Client: The target is a Rad60/SUMO-like domain-containing protein from Brassiceae.

Target sequence: MMRSKRCRAPQEKITLKVTNLEDEGKDVYEIGVHVHLERLMLDYCQRRNLDYTTLSFIFNGTFIRPLQTPAQLMMENDDIIDTVMDQGSAGTNEGTA

Starting binder: SRLAYSIDAPNNRELRVLGLRDGRLVVLLFPKGGKRREIAATMEENMRRLASVLGISLEELERMTADEFRRFVENPEFMEKHRIRRRAAQ

Computed backbone of the complex, before any changes:
């Protein structure tokens, strides 16, 4: 008995822009709509040489949780994710990579 | 304990208070019901807008602790007067 083996169509991908809240600088990312946003967040930190534990990511007025996906947040092409850095740790530069 | 609010602002917009980062409120300006913040609006400008809408000075707002801000805005009469709504965590 042969089993039918079908791959589903490739997942939809979208383009997202990541900025900091202090200016309008933008990094552009492409991500699958069912991929955990943690992947984008870590890549942003790596590209910017930032400590992931010191950043929060914001979409639609809400902080993004790492295991959320673009589909769950109803993100669309060219949507903007804002970042904010926590600099309040006890006088250390733990946010520096 | 979370500081998560929406407050009406002029021209069919709203201010969204997301909580504290680095000891300061994170305040963003959105079209009312929209998902994309007004990009030209800075956090400094939005703090001024928030103080204005709440009828207090910027200095007074900047001096508040998180607990003080929560108590200040979560007064029922104050919330009704200034159209303050608690946001759901998502």
């Amino acid at each position: 008995m042969m089993r039918s083996k079908r791959c589903r169509a490739p997942q939809e991908k979208i383009t997202l822009k990541v900025t900091n809240l202090e200016d309008e600088g933008k990094d552009v990312y492409e991500i699958g709509v069912h991929v955990h946003l943690e992947r984008l967040m870590l890549d942003y930190c790596q590209r910017r040489n930032l400590d992931y534990t010191t950043l929060s990511f914001i979409f639609n007025g809400t902080f993004i949780r790492p295991l959320q996906t673009p589909a769950q947040l109803m993100m669309e092409n060219d949507d903007i994710i804002d970042t904010v850095m926590d600099q309040g740790s006890a006088g250390t530069n733990e946010g520096t990579a | 304990s979370r500081l998560a609010y929406s407050i009406d602002a002029p021209n069919n917009r709203e201010l969204r208070v997301l909580g504290l980062r680095d000891g300061r409120l994170v305040v963003l300006l959105f079209p009312k019901g929209g998902k994309r913040r007004e990009i030209a609006a800075t956090m400094e400008e939005n703090m001024r807008r928030l103080a204005s809408v709440l009828g207090i000075s910027l200095e007074e707002l900047e001096r508040m602790t998180a607990d003080e801000f929560r108590r200040f805005v979560e007064n029922p009469e104050f919330m009704e007067k200034h159209r303050i709504r608690r946001r759901a965590a998502q």

Consultant: The structures and effects that follow all come from computational predictions, and none has been checked by experiment.

Client: What happens with L18V and F30R in the binder?

Consultant: The pair is predicted to destabilize the complex. In the starting binder, strand residue L18 rests against target I58, G61 and F63, and F30 against target N60 and G61. The variant has no reliable pose, so a loss of packing is only an inference.

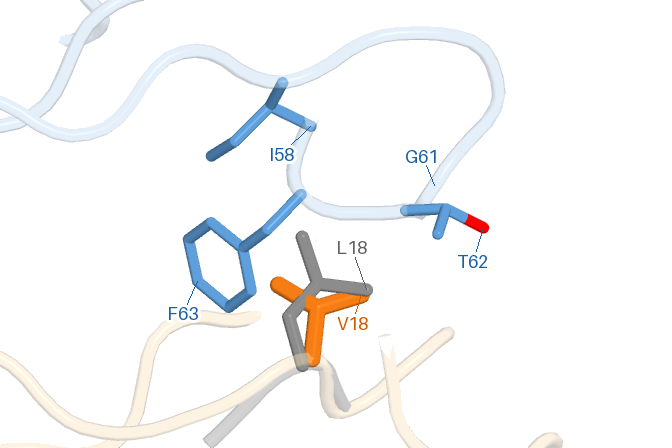
L18V is overlaid on the earlier pose, with the old side chain gray, the new one orange, and target I58, G61, T62 and F63 blue. The close-ups each come from a single predicted structure, whose polar contacts are dashed; the text counts only contacts that most of the models share.

Client: What about L18Y with M43F?

Consultant: This variant is predicted to stabilize the complex and becomes the parent, the design that further mutations build on. Binder Y18 still touches target G61 and F63 and adds a hydrogen bond to the G61 backbone. Binder helix position 43 loses contact with target L21. The new bond may help, but neither mutation is isolated.

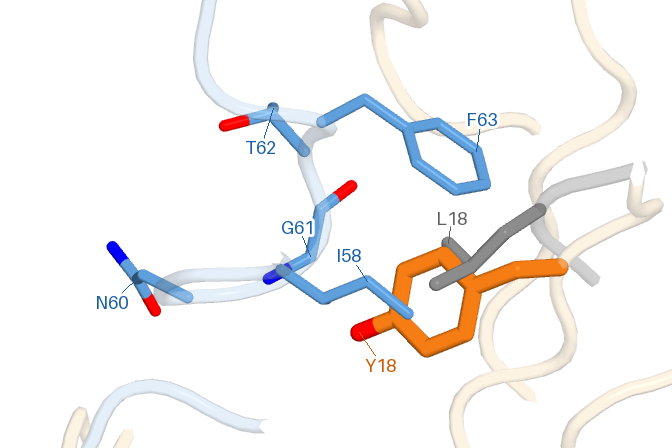
L18Y is shown beside target I58, G61 and F63.

Client: How do R21L, G34T and R37K fare?

Consultant: They are predicted to destabilize the complex. In the parent's loops, R21 forms a salt bridge with target D86, R37 does so with target D82, and G34 grazes target N60. Leucine cannot pair with an acid and lysine has less reach than arginine, either of which might matter, though the variant's placement is uncertain.

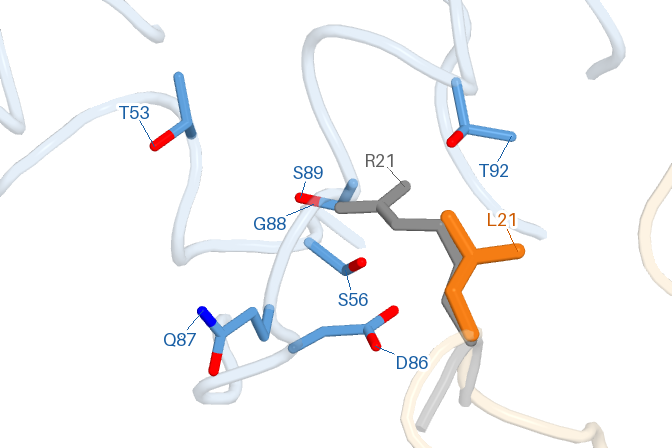
R21L appears with target S56, D86 and Q87.

Client: And A4S, L28S and R36V?

Consultant: Strong destabilization is predicted. The parent's A4 has no steady contact, but its strand residue L28 meets target L21, and its loop residue R36 bonds to the backbone of target N77 and D78 and pairs with D79. No dependable pose emerges; removing both a hydrophobic contact and a charge plausibly hurts.

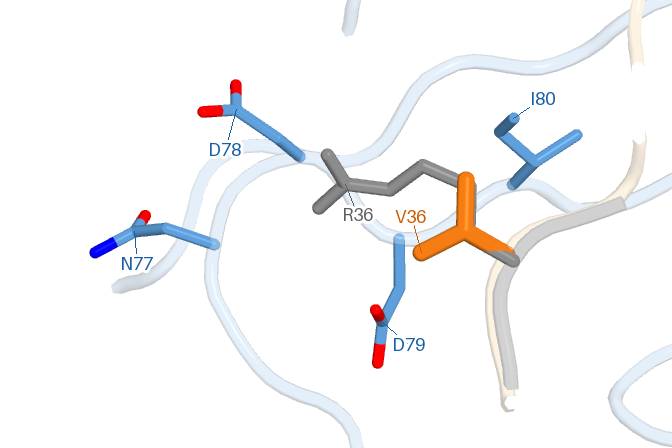
R36V is superimposed on the parent's pose near target N77, D78 and D79.

Client: What do L20V and K35R do?

Consultant: Although conservative, they are predicted to destabilize the complex. Binder L20 reaches from its strand to target F63, V84 and D86. Binder K35 bonds to the target M74 backbone and pairs with E76 and D79. Side-chain shape may matter at either site, but the variant cannot be placed with confidence.

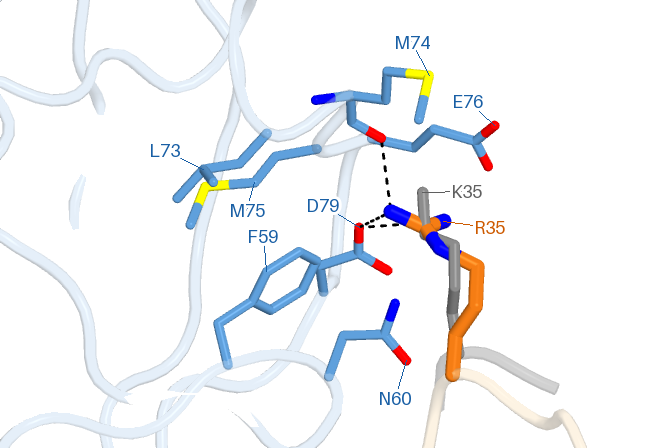
K35R is drawn with target M74, E76 and D79.

Client: What comes of R16L, R24Y and A88Y?

Consultant: The prediction is a large destabilization. On the parent's strands, R16 hydrogen-bonds to target N60, while R24 pairs with target E22 and bonds to the M85 backbone. Binder A88 has no lasting contact. Losing the arginines is a plausible cause, with no trustworthy pose to confirm it.

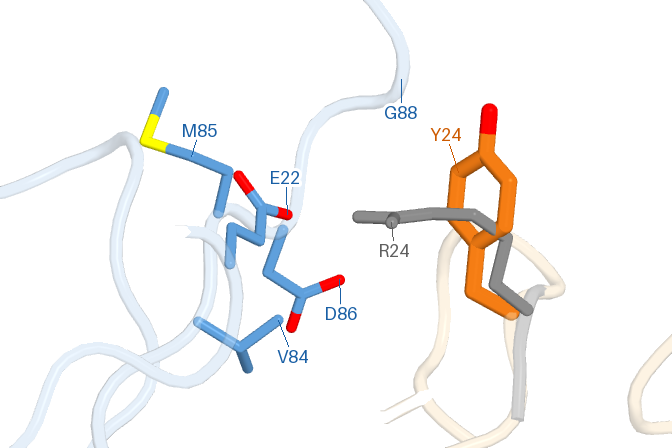
R24Y is laid onto the parent's pose beside target E22 and M85.

Client: How about R2E with D22N?

Consultant: These loop mutations are predicted to destabilize the complex. Binder R2 bonds to target S56, lies against F63 and pairs with D86, an acid that binder D22 also approaches. Asparagine should ease that repulsion, while glutamate could introduce another. The variant's pose is unresolved, so that balance is conjecture.

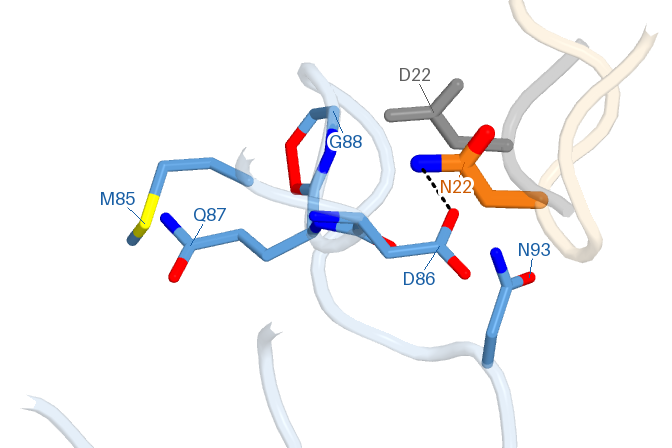
D22N is shown near target D86 and Q87.

Client: And Y18V, T42E and R87L?

Consultant: Together they are predicted to destabilize the complex severely, with no convincing pose. The parent's T42 only brushes target E24, and its R87 target N60 and G61, whereas its Y18 sits against target G61 and F63. Both variants with valine at 18 fare poorly, hinting that it is too short, though other mutations accompany it each time.

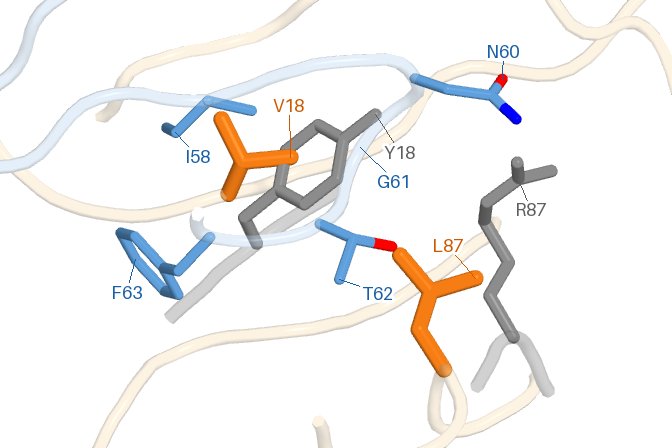
Y18V and R87L appear with target N60, G61 and F63.

Client: What about L3Y, F30Y and R87L?

Consultant: This combination is predicted to stabilize the complex greatly, and it becomes the parent. Binder L87 now packs against target G61. Binder strand positions 3 and 30, without steady contacts in the previous parent, lightly touch target F63 and D82 respectively. The salt bridge from binder R2 to target D86 disappears. These modest changes do not explain so large a gain.

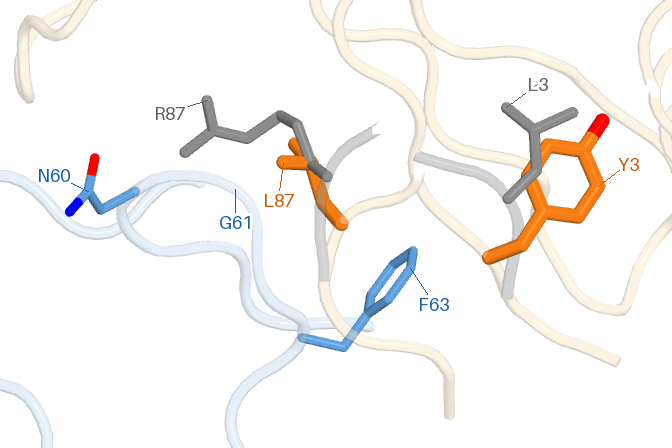
R87L and L3Y are drawn beside target N60, G61 and F63.

Client: How does that parent take R2F and D22Q?

Consultant: They are predicted to destabilize the complex strongly. Binder F2 keeps contact with target F63 but cannot hydrogen-bond to S56. Binder Q22 retains the backbone bond to target D86 without the repulsion. Elsewhere, binder R16 loses its bond to target N60, and binder L87 leaves target G61, so the cost may be spread out.

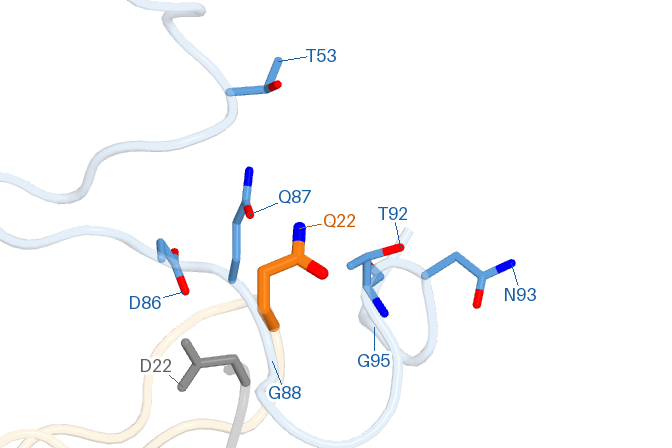
D22Q is shown with target D86, Q87 and G88.

Client: And R2I with Q90F?

Consultant: Marked destabilization is again predicted. Binder I2 touches target F63 without bonding to S56, and the binder's last residue gives up its faint contact with target R65. Binder R16 and L87 suffer the same losses as in the previous variant. Hydrophobic packing alone seems a poor substitute for arginine at position 2.

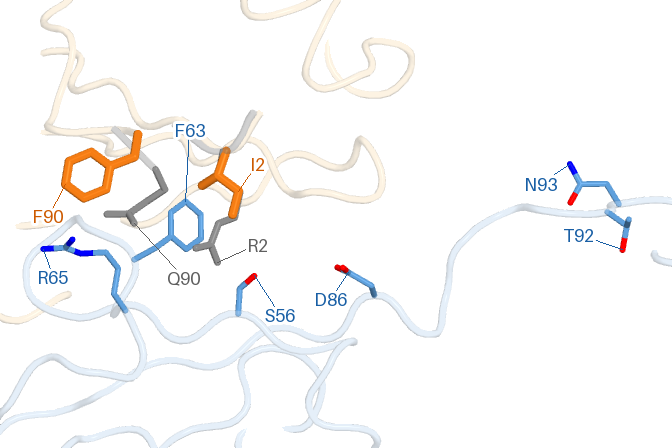
R2I and Q90F appear with target S56, F63 and R65.

Client: What follows from R2D and Y18I?

Consultant: The variant is predicted to destabilize the complex. Both positions keep their packing, but binder D2 lacks the bond to target S56, and binder I18 the bond to the target G61 backbone. Binder Y30 picks up a bond to that backbone, apparently without making up the difference.

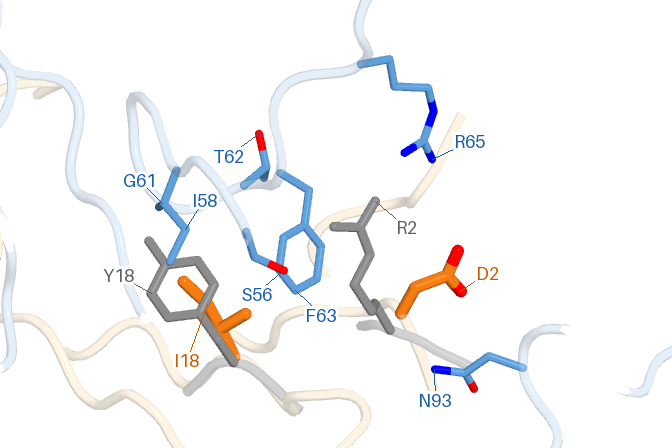
Y18I and R2D are drawn with target S56, I58, G61 and F63.

Client: What about R2E and R21K?

Consultant: These are predicted to destabilize the complex substantially. Binder E2 loses the bond to target S56 and brings negative charge near D86. Binder K21 preserves the backbone bond to target D86 but no longer touches G88. Charge repulsion is a likely contributor.

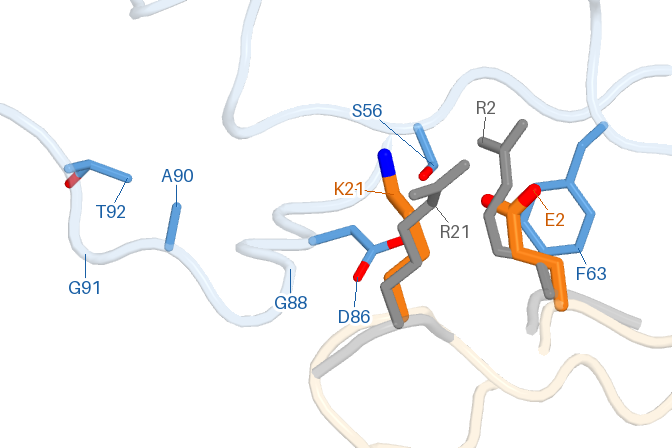
R21K and R2E are shown near target S56, F63, D86 and G88.

Client: How do Y18L and F43M turn out?

Consultant: They are predicted to stabilize the complex, and both carry forward, restoring the starting residues. Binder L18 packs against target I58, G61, F63 and now T62, while binder position 43 loses contact with target L21. Y18's hydrogen bond goes, but binder Y30 now bonds to the target G61 backbone, and binder R16 to that of target N60. Leucine may suit this site better once another tyrosine can supply the bond.

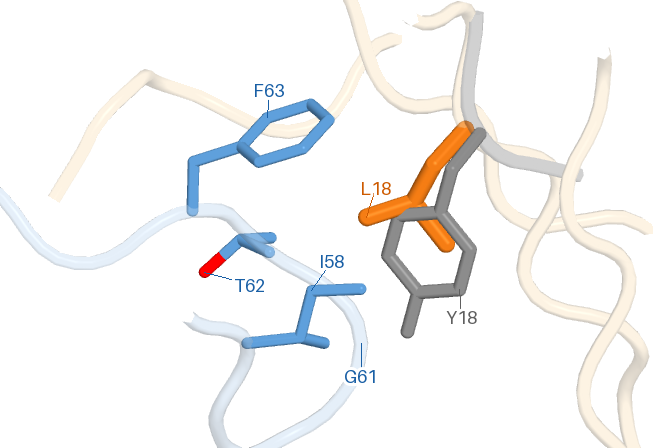
Y18L is pictured with target I58, G61, T62 and F63.

Client: And L20F with K35L?

Consultant: A large destabilization is predicted, and the pose is uncertain. Leucine cannot reproduce binder K35's salt bridges to target E76 and D79 or its bond to the M74 backbone. Phenylalanine might also crowd the spot where binder L20 meets target F63, V84 and D86.

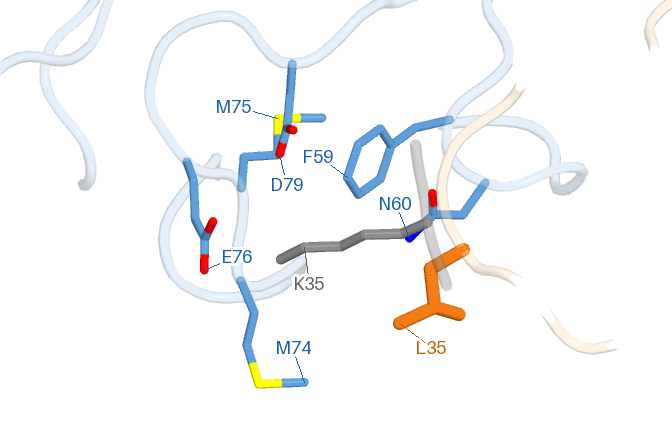
K35L appears beside target M74, E76 and D79.

Client: What do L20Y and R36N give?

Consultant: They are predicted to destabilize the complex sharply. The binder shifts, and its Y20 holds none of leucine's contacts. Binder N36 hydrogen-bonds to target D79 and the I80 backbone, but the D79 salt bridge is gone, and binder R2 leaves target S56 and F63. Poor fit at position 20 or the lost charge could be responsible.

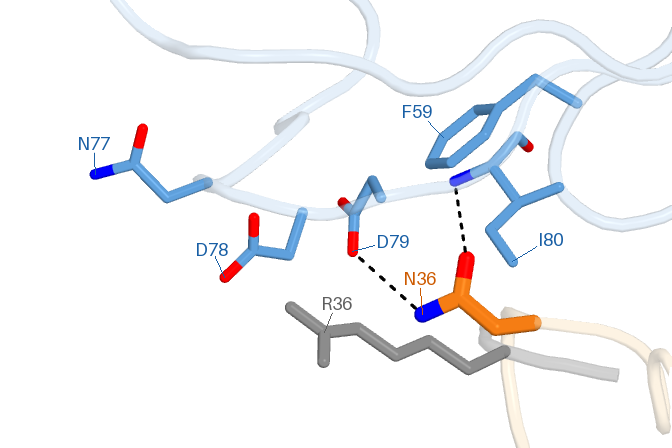
R36N is drawn with target N77, D79 and I80.

Client: How about R2E, R21K and V26L?

Consultant: This set is predicted to destabilize the complex. Binder strand position 26 goes from glancing contacts to packing against target L21. However, binder K21 lacks arginine's salt bridge to target D86 and its bond to the L55 backbone. Binder E2 does bond to target S56 here, yet sits near D86, suggesting that charge matters beyond that bond.

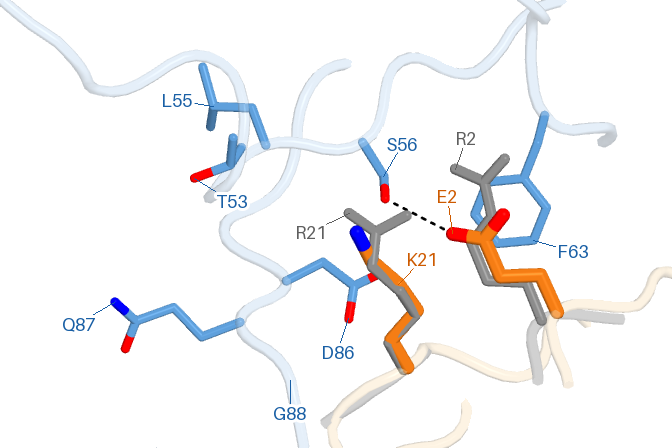
R21K and R2E appear with target L55, S56, F63 and D86.

Client: And Y3W with R16Q?

Consultant: Destabilization is predicted for this pair. Binder W3 loses tyrosine's light touch on target F63. Binder Q16 merely skims target N60 and G61, where the longer arginine bonded to the N60 backbone. Reach may matter, although contacts also rearrange elsewhere.

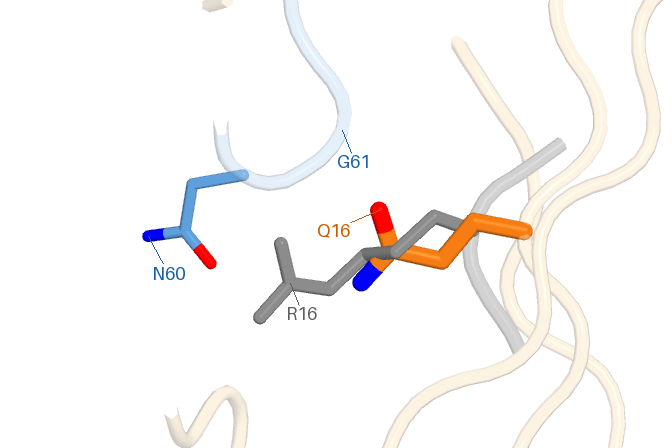
R16Q is shown beside target N60 and G61.

Client: Which design comes out best overall?

Consultant: The parent formed by Y18L and F43M does. It differs from the start by L3Y, F30Y and R87L, which together are predicted to stabilize the complex greatly.

Final binder: SRYAYSIDAPNNRELRVLGLRDGRLVVLLYPKGGKRREIAATMEENMRRLASVLGISLEELERMTADEFRRFVENPEFMEKHRIRRLAAQ

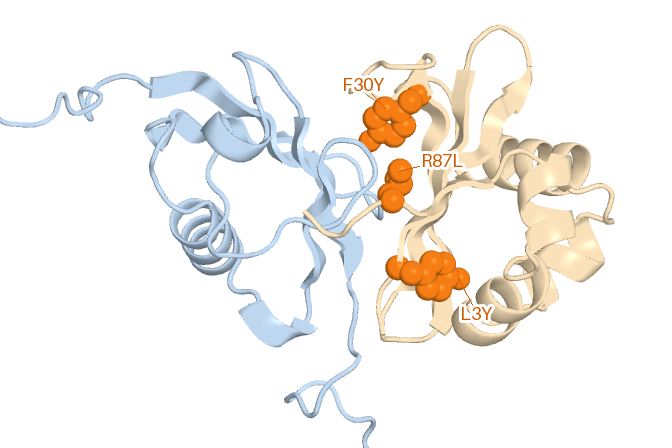
The whole final complex shows the target in pale blue, the binder in pale orange, and side chains that differ from the start as orange spheres.

Client: So what does this target want from a binder?

Consultant: The predictions favor a hydrophobic center, with binder leucines at 18 against target I58 and F63, at 20 against target F63 and V84, and at 28 against target L21. Alongside, binder R16 and Y30 offer hydrogen bonds to the target backbone at N60 and G61.

Around that center, they favor long, positive side chains: binder R21 for target D86, R24 for target E22, K35 for target E76 and D79, R36 for target D79, R37 for target D82, and R2 beside target S56 and F63.

They disfavor acidic or hydrophobic residues at binder position 2, valine at 18, valine or aromatics at 20, and removal of those positive charges. Even swaps between lysine and arginine appear only in destabilizing variants. Since every variant combines mutations, each single-position preference remains an inference.